Side-chain changes in a minibinder for a DNA polymerase III chi subunit

The binder covers a surface of helices and loops on a DNA polymerase III subunit chi family protein from Sutterellaceae. This surface offers exposed aromatic rings and prolines, bordered by charged and polar groups. All structures and outcomes described here are computational estimates, not measurements.

Target sequence: MIQNIDYDKISVMSDLAFHTGVENRFKYACLAMRKAQRLNMSACVLLETDDELRRFDNMLWAFEPTSFIPHGRPNTPDMQRGGVALSTHAADLPGAELLVLLTHGAPIDTKALMERFPKIIDIVGRDDPELTEGRHRYVAYKRQGIEPTVVKRG

Starting binder, 66 residues: QLIPLTEKGKKFLEEFRKKYPKFKNIEDYLETLLESGDMKFVRERVEKTAKNHLKGLFELFEKYFG

Backbone model:
């Protein structure tokens, strides 16, 4: 009884982790992408705006040249042999083992994302306005029936 | 989708490896780009990479691809 029920629920219910106390959200996401690459994990990043996507794209490009991480928007030559997919639209993202959220508000249907991505990381900056935005996202996740796992980094 | 590397592509990557031996990930990325056949896209990415990491990369690219 318990083995069958819990095993199926565990495999369907993804982990949404709320990484708090972070000094720089974009830099932390770059470090997460480096770790995913070292673990041979596929990854995507969801951003709020095209301007922020361009800034993150450039930051990841320059991050560590000896540990360069292929990345780009879906369906570009950058991505032909895999890489980190970046988008402002969740529907455009391919399937992956890890999704990193760099949005301001919570995605409208975060539960649907949790069904698509086994692991989701939401990064919360330690200073305003990112701290307040993170608190609002946490409340929004709770309203959707989601209990994020809090991981304190700072 | 992917096309075979040209002789110019092979020579470019060989010289890249000799000049930048610690940048295997970038070498592999450049190989993937060259295999796309979209040389306008490849040029754009080489320019970006040269500006951010590898100062001499664009000159090396121009040597083989103009």
């Amino acid at each position: 009884m318990i083995q069958n029920i819990d095993y199926d629920k565990i495999s369907v219910m993804s982990d949404l982790a709320f990484h708090t106390g972070v000094e720089n959200r974009f830099k932390y996401a770059c470090l997460a992408m480096r770790k995913a690459q070292r673990l041979n994990m596929s990854a995507c990043v969801l951003l709020e705006t095209d301007d922020e996507l361009r800034r993150f794209d450039n930051m990841l490009w320059a991050f560590e040249p000896t540990s360069f991480i292929p990345h780009g928007r879906p369906n570009t030559p950058d991505m032909q042999r895999g890489g980190v997919a970046l988008s402002t639209h969740a529907a455009d993202l391919p399937g992956a083992e890890l999704l990193v959220l760099l949005t301001h508000g919570a995605p409208i249907d975060t539960k649907a994302l949790m069904e698509r991505f086994p692991k989701i990381i939401d990064i919360v900056g330690r200073d305003d306005p990112e701290l307040t935005e993170g608190r609002h996202r946490y409340v929004a996740y709770k309203r959707q029936g989601i209990e994020p796992t809090v991981v304190k980094r700072g | 989708q992917l096309i075979p590397l040209t002789e110019k592509g092979k020579k470019f990557l060989e010289e890249f490896r000799k000049k930048y031996p610690k940048f295997k990930n970038i070498e592999d990325y450049l190989e993937t780009l060259l295999e796309s056949g979209d040389m306008k896209f490849v040029r754009e990415r080489v320019e970006k990479t040269a500006k951010n990491h590898l100062k001499g990369l664009f000159e090396l690219f121009e040597k083989y691809f103009g």

Every change is made in the binder and compared with the current lead, the best design so far, beginning with the starting sequence.

Step 1. N25V, S36N and N52S alter three contacts: Asn25 lies against target Phe68 and hydrogen-bonds to its backbone, Ser36 touches target Pro77, and Asn52 meets target Trp61. Following these changes, the complex is predicted to be far less stable. No reliable binding mode emerges. Valine cannot make the side-chain hydrogen bond, which may contribute.

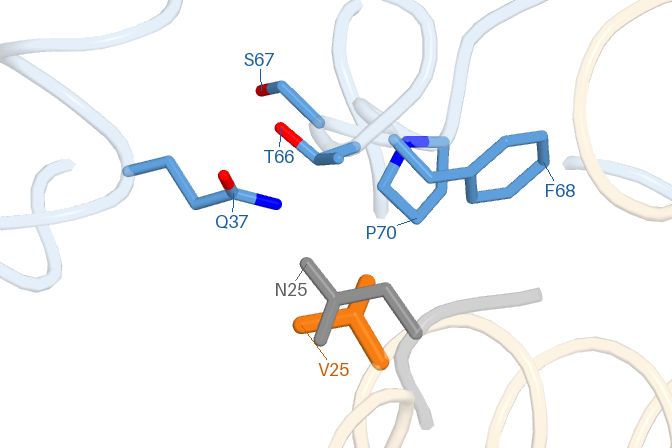
N25V beside target Ser67, Phe68 and Pro70, with the old side chain gray, the new one orange and target residues blue. Dashes in these pictures mark polar contacts in a single prediction; the description keeps to bonds found in a majority of the models.

Step 2. S36I, K48I and H53I replace polar residues. Ser36 touches target Pro77; Lys48 contacts target Asp57, Asn58 and Trp61; His53 hydrogen-bonds to the Trp61 backbone. Grafting these onto the current lead greatly loosens its predicted grip, leaving its placement uncertain. Isoleucine supplies neither a salt bridge nor a hydrogen bond, a plausible cost.

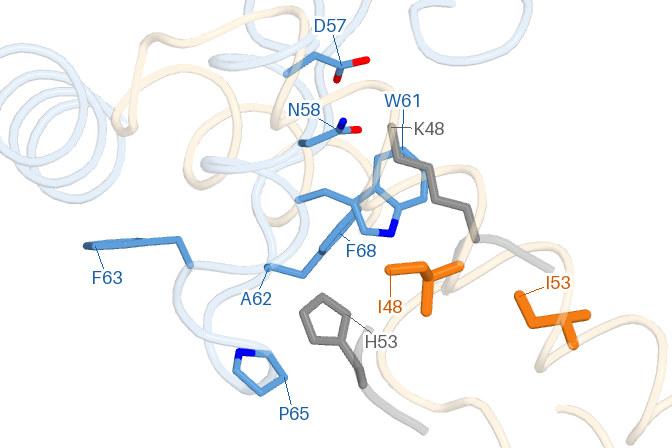
H53I and K48I laid onto the earlier design's pose, near target Asp57, Trp61 and Pro65.

Step 3. K22E, L33F and F41Y affect Lys22, which grazes target Thr66, and Leu33 and Phe41, which both rest on target Pro77. With them, the binder is expected to hold the target much less firmly. It has no dependable pose. Crowding around the proline is possible, but the cause is unresolved.

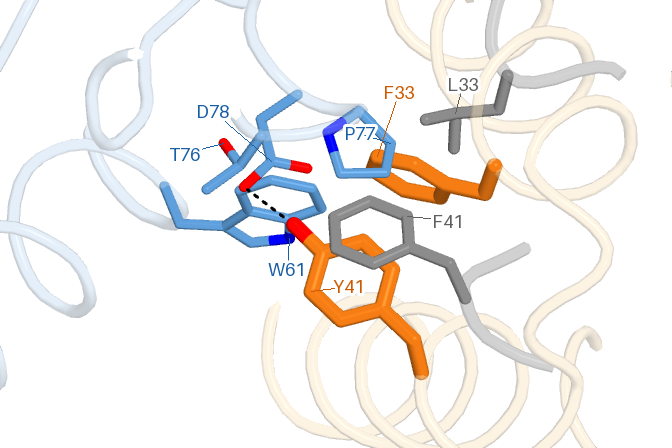
F41Y and L33F near target Pro77 and Asp78.

Step 4. F41Y, R45Y and K48H all fall in helix 3. Phe41 covers target Pro77 and Asp78, while Arg45 and Lys48 pair with target Asp78 and Asp57. Predicted affinity declines sharply, and no convincing complex forms. Removing two positive charges that face acidic residues may be responsible.

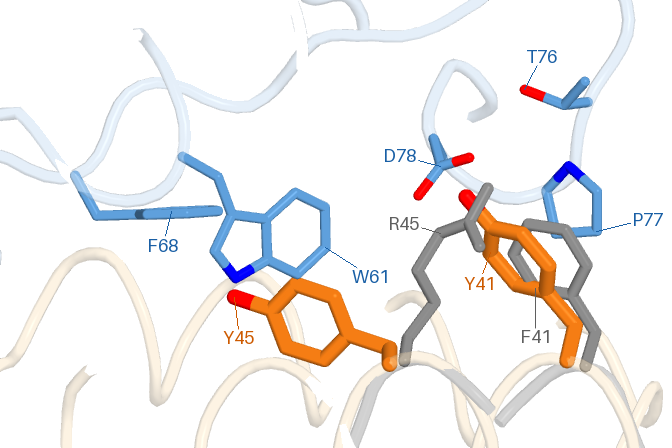
F41Y and R45Y laid onto the earlier design's pose, near target Trp61, Pro77 and Asp78.

Step 5. E27A, S36Q and T49L replace Glu27, which has no steady target contact, Ser36 on target Pro77, and Thr49, which brushes target Trp61. Following these changes, the modelled complex is more stable, and this becomes the current lead. Gln36 hydrogen-bonds to the Pro77 backbone and reaches target Gln80, while Leu49 packs against Trp61. Either could outweigh the lost hydrogen bond from Lys48 to target Asn58. Ala27 makes no steady contact.

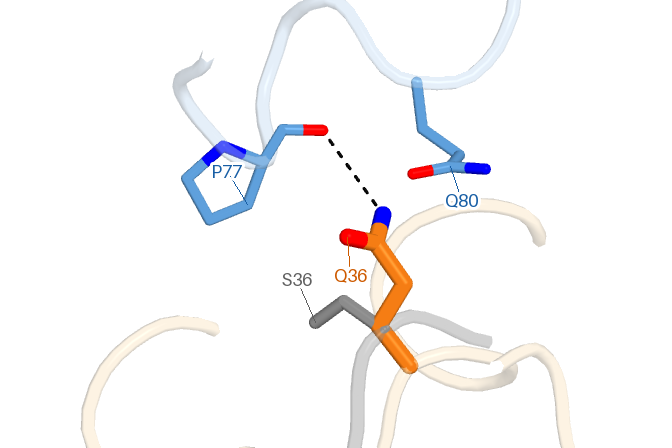
S36Q beside target Pro77 and Gln80.

Step 6. Y29L, K48Y and N52W surround target Trp61. Tyr29 also contacts target Phe68 and hydrogen-bonds to target Asp78; Lys48 pairs with target Asp57; Asn52 makes only glancing contact. Grafting these in loosens the predicted grip severely, with no trustworthy pose. Losing the tyrosine's central ring and hydroxyl is one possible cause.

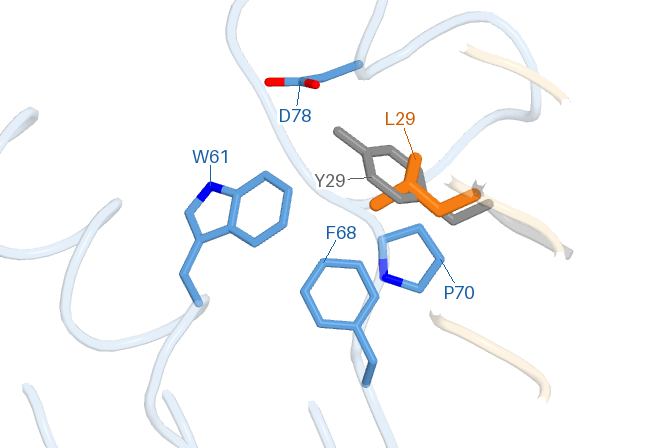
Y29L among target Trp61, Phe68, Pro70 and Asp78.

Step 7. L2V and F41N shrink Leu2, against target Gln80, and Phe41, against target Pro77 and Asp78. With both, the binder is predicted to hold far less firmly and finds no clear position. A small amide probably covers proline poorly, although the valine may also matter.

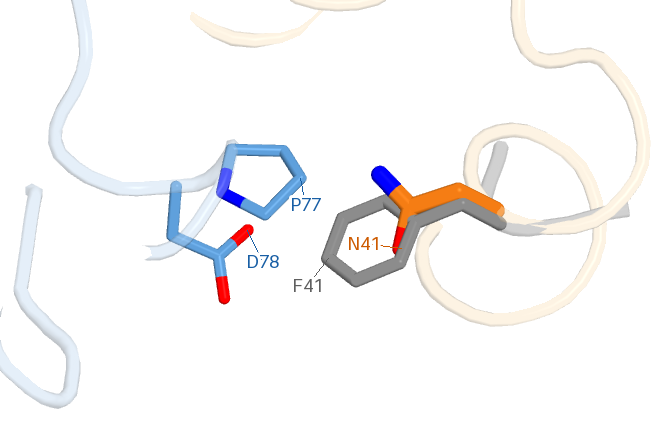
F41N near target Pro77 and Asp78.

Step 8. L2K and R45K replace Leu2, on target Gln80, and Arg45, which lies on target Trp61 and pairs with target Asp78. Computed affinity declines. Lys45 keeps both interactions, but Lys2 sits near target Arg81, suggesting charge repulsion. Binder Glu31 gains a salt bridge to Arg81, while Gln36 loses its backbone hydrogen bond.

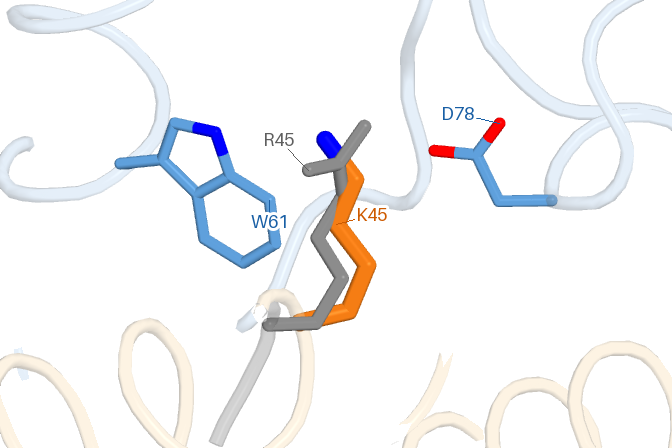
R45K beside target Trp61 and Asp78.

Step 9. L2F and F58I exchange Leu2, on target Gln80, and binder Phe58, which lacks steady target contact. Following this pair, the complex is predicted to be more stable, and both are carried forward. Phe2 spans target Gln80 and Arg81, though Thr32 leaves Gln80. The broader ring may explain the gain, but an indirect effect of Ile58 cannot be excluded.

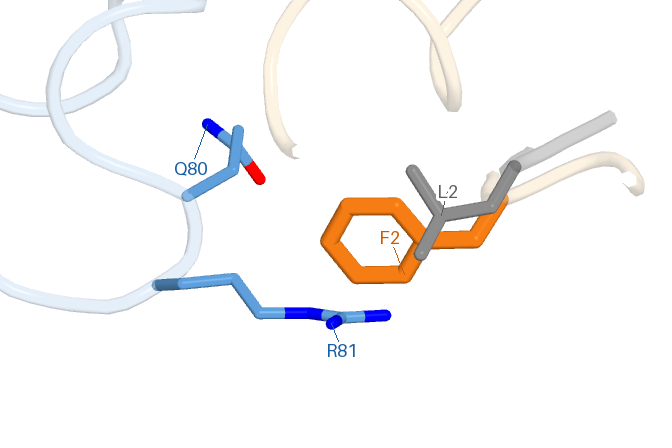
L2F beside target Gln80 and Arg81.

Step 10. N52L alone replaces an asparagine touching target Trp61 and Ala62. Grafting it onto the current lead improves the predicted grip, and it is kept. Leu52 contacts just Trp61. A medium-sized hydrocarbon probably suits the indole ring better than an amide, which is costly to strip of water.

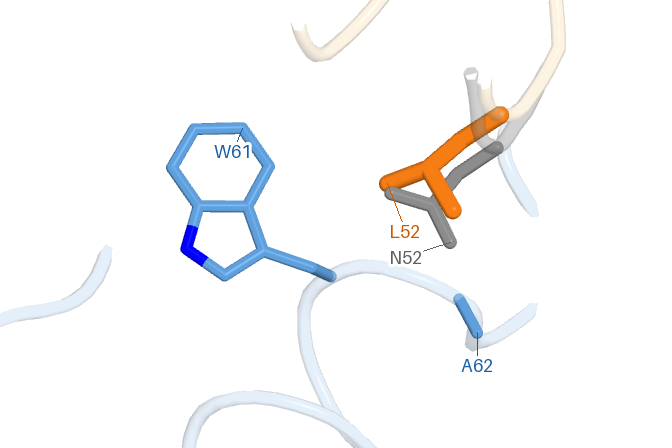
N52L near target Trp61 and Ala62.

Step 11. I26T, T32V and L33F alter helix 2, where Ile26 meets target Pro65 and Phe68, Thr32 meets target Arg81, and Leu33 meets target Pro77. With them, the modelled hold is much weaker and the pose indeterminate. L33F also appears in step 3, hinting at limited room, though it is never tested alone.

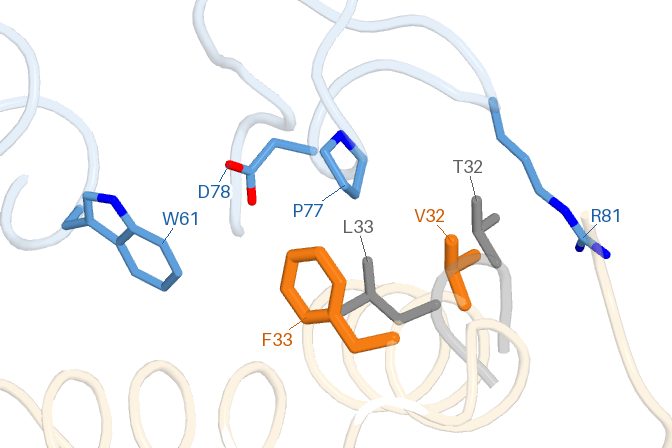
L33F and T32V near target Pro77, Asp78 and Arg81.

Step 12. E35R, Q36S and F41Y change Glu35, paired with target Arg81; Gln36, bonded to the target Pro77 backbone; and Phe41, on target Pro77 and Asp78. Predicted affinity falls below the current lead's. Tyr41 adds a hydrogen bond to Asp78, but the salt bridge and backbone bond disappear, probably costing more.

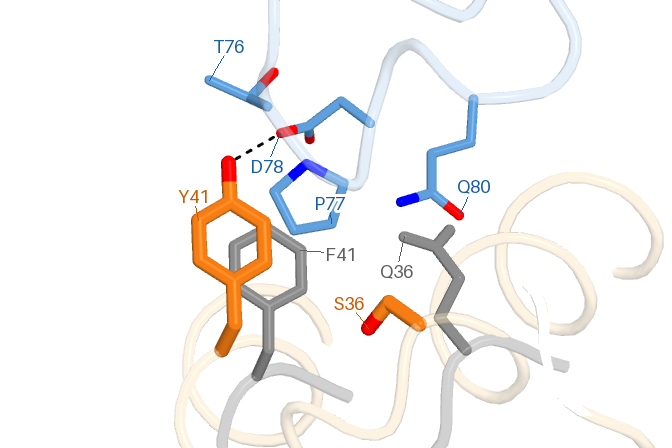
F41Y and Q36S near target Pro77, Asp78 and Gln80.

Step 13. F23A and L52M replace Phe23, on target Pro65 and Thr66, and Leu52, on target Trp61. Following these changes, the computed complex is far less stable. Met52 still meets Trp61, whereas Ala23 has no steady contact and Tyr29 leaves target Pro70. The missing phenyl ring is the likelier cause.

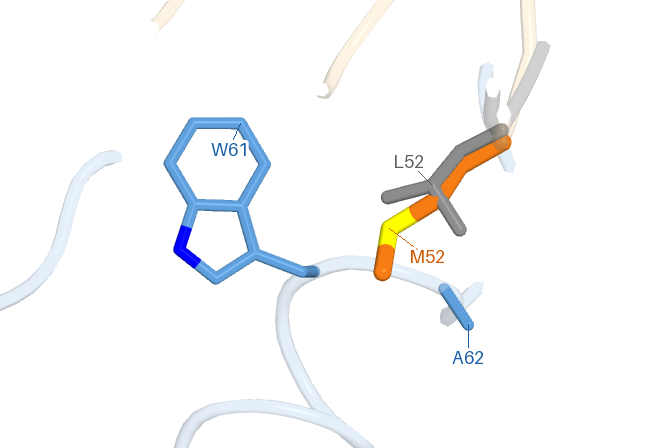
L52M near target Trp61 and Ala62.

Step 14. F41Y alone adds a hydroxyl to the ring covering target Pro77 and Asp78. Grafting it in leaves the predicted grip about the same, and Phe41 stays. Tyr41 keeps the packing and hydrogen-bonds to Asp78, perhaps merely replacing a bond to water. This suggests that its companion changes drive the losses in steps 3, 4 and 12.

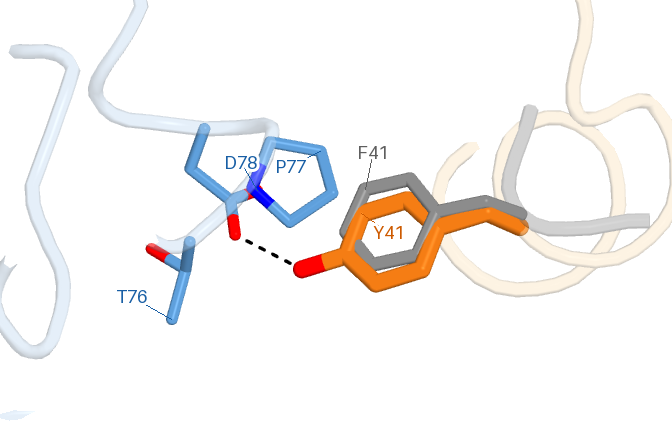
F41Y beside target Thr76, Pro77 and Asp78.

Step 15. K22R, R45Y and L52R replace Lys22, at the edge of target Thr66; Arg45, paired with target Asp78; and Leu52, on target Trp61. With these, the binder is expected to hold much less firmly, and its position is unresolved. As in step 4, Tyr45 cannot form the salt bridge; a charge replacing Leu52 may add to the damage.

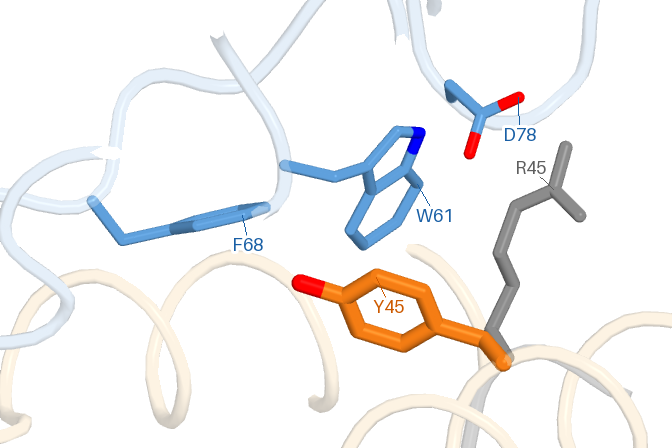
R45Y laid onto the earlier design's pose, near target Trp61, Phe68 and Asp78.

Step 16. F2K and T32Y alter two residues touching target Arg81, with Phe2 also on target Gln80. Predicted affinity drops steeply. Tyr32 hydrogen-bonds to the backbone of target Pro77, Gln80 and Arg81, but Lys2 loses steady contact, and Leu33 and Gln36 leave Pro77. The new bonds apparently do not repay these losses.

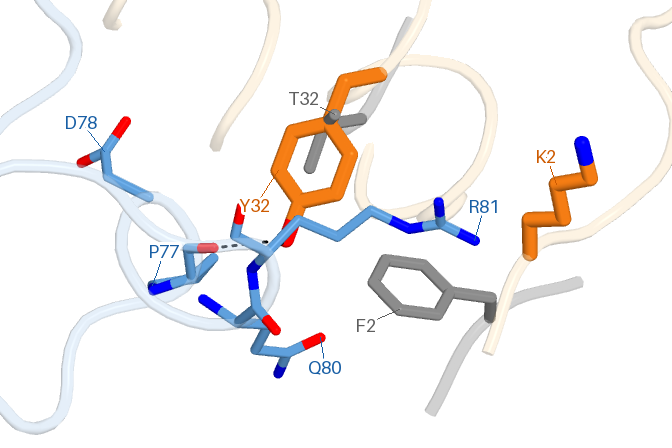
T32Y and F2K near target Pro77, Gln80 and Arg81.

Step 17. F2Y, N25S and L52A replace Phe2, on target Gln80 and Arg81; Asn25, bonded to the target Phe68 backbone; and Leu52, on target Trp61. Following these changes, the modelled complex is much less stable. Tyr2 and Ser25 both make backbone hydrogen bonds, but Ala52 scarcely reaches Trp61. Uncovering that ring is a plausible cause, consistent with step 10.

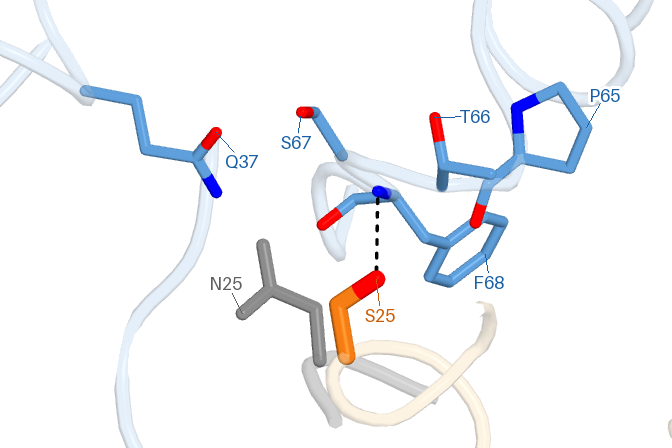
N25S near target Pro65, Ser67 and Phe68.

Step 18. L33V, F41Y and L52W change Leu33 and Phe41, on target Pro77, and Leu52, on target Trp61. Grafting them in greatly loosens the predicted grip. All three keep their partners, and binder Lys48 pairs with target Asp57, but Gln36 loses its backbone bond and Tyr29 leaves target Pro70. Given step 14, the smaller Val33 or bulkier Trp52 probably disturbs the fit.

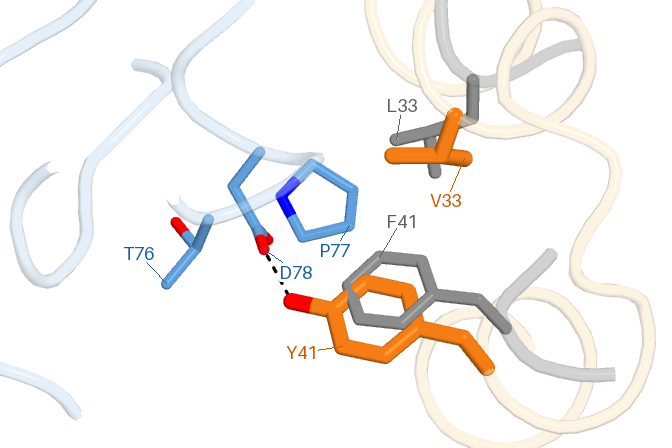
F41Y and L33V near target Pro77 and Asp78.

The best design overall is that of step 10, carrying L2F, E27A, S36Q, T49L, N52L and F58I. It is predicted to bind far better than the starting design, with a confidently modelled interface.

Final binder: QFIPLTEKGKKFLEEFRKKYPKFKNIADYLETLLEQGDMKFVRERVEKLAKLHLKGLIELFEKYFG

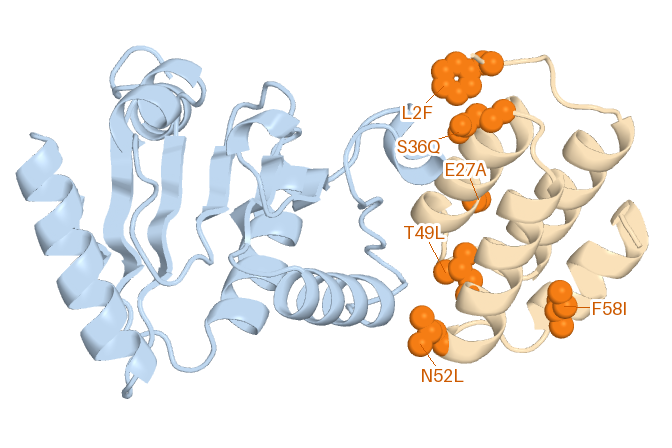
The final complex, with the target pale blue, the binder pale orange and side chains that differ from the start as orange spheres.

The predictions favor nonpolar cover for target Trp61, supplied by binder Leu49 and Leu52, with Tyr29 bridging to target Phe68, Pro70 and Asp78. At target Pro77 they favor Leu33 and an aromatic residue at 41, either phenylalanine or tyrosine. Binder Phe23 and Ile26 cover the target's Pro65 loop, and Phe2 lies against target Gln80 and Arg81.

The favored polar groups have specific partners: binder Arg45 with target Asp78, binder Glu35 with target Arg81, and binder Asn25, Gln36 and His53 with the target backbone at Phe68, Pro77 and Trp61. Designs fare worse with positive charge at binder positions 2 or 35, an uncharged residue at 45, smaller side chains at 23 or 29, or a resized 33 or very small or bulky 52. These warnings come from combined changes and remain inferences. Added hydrogen bonds alone do not ensure a predicted gain, especially when existing packing is lost.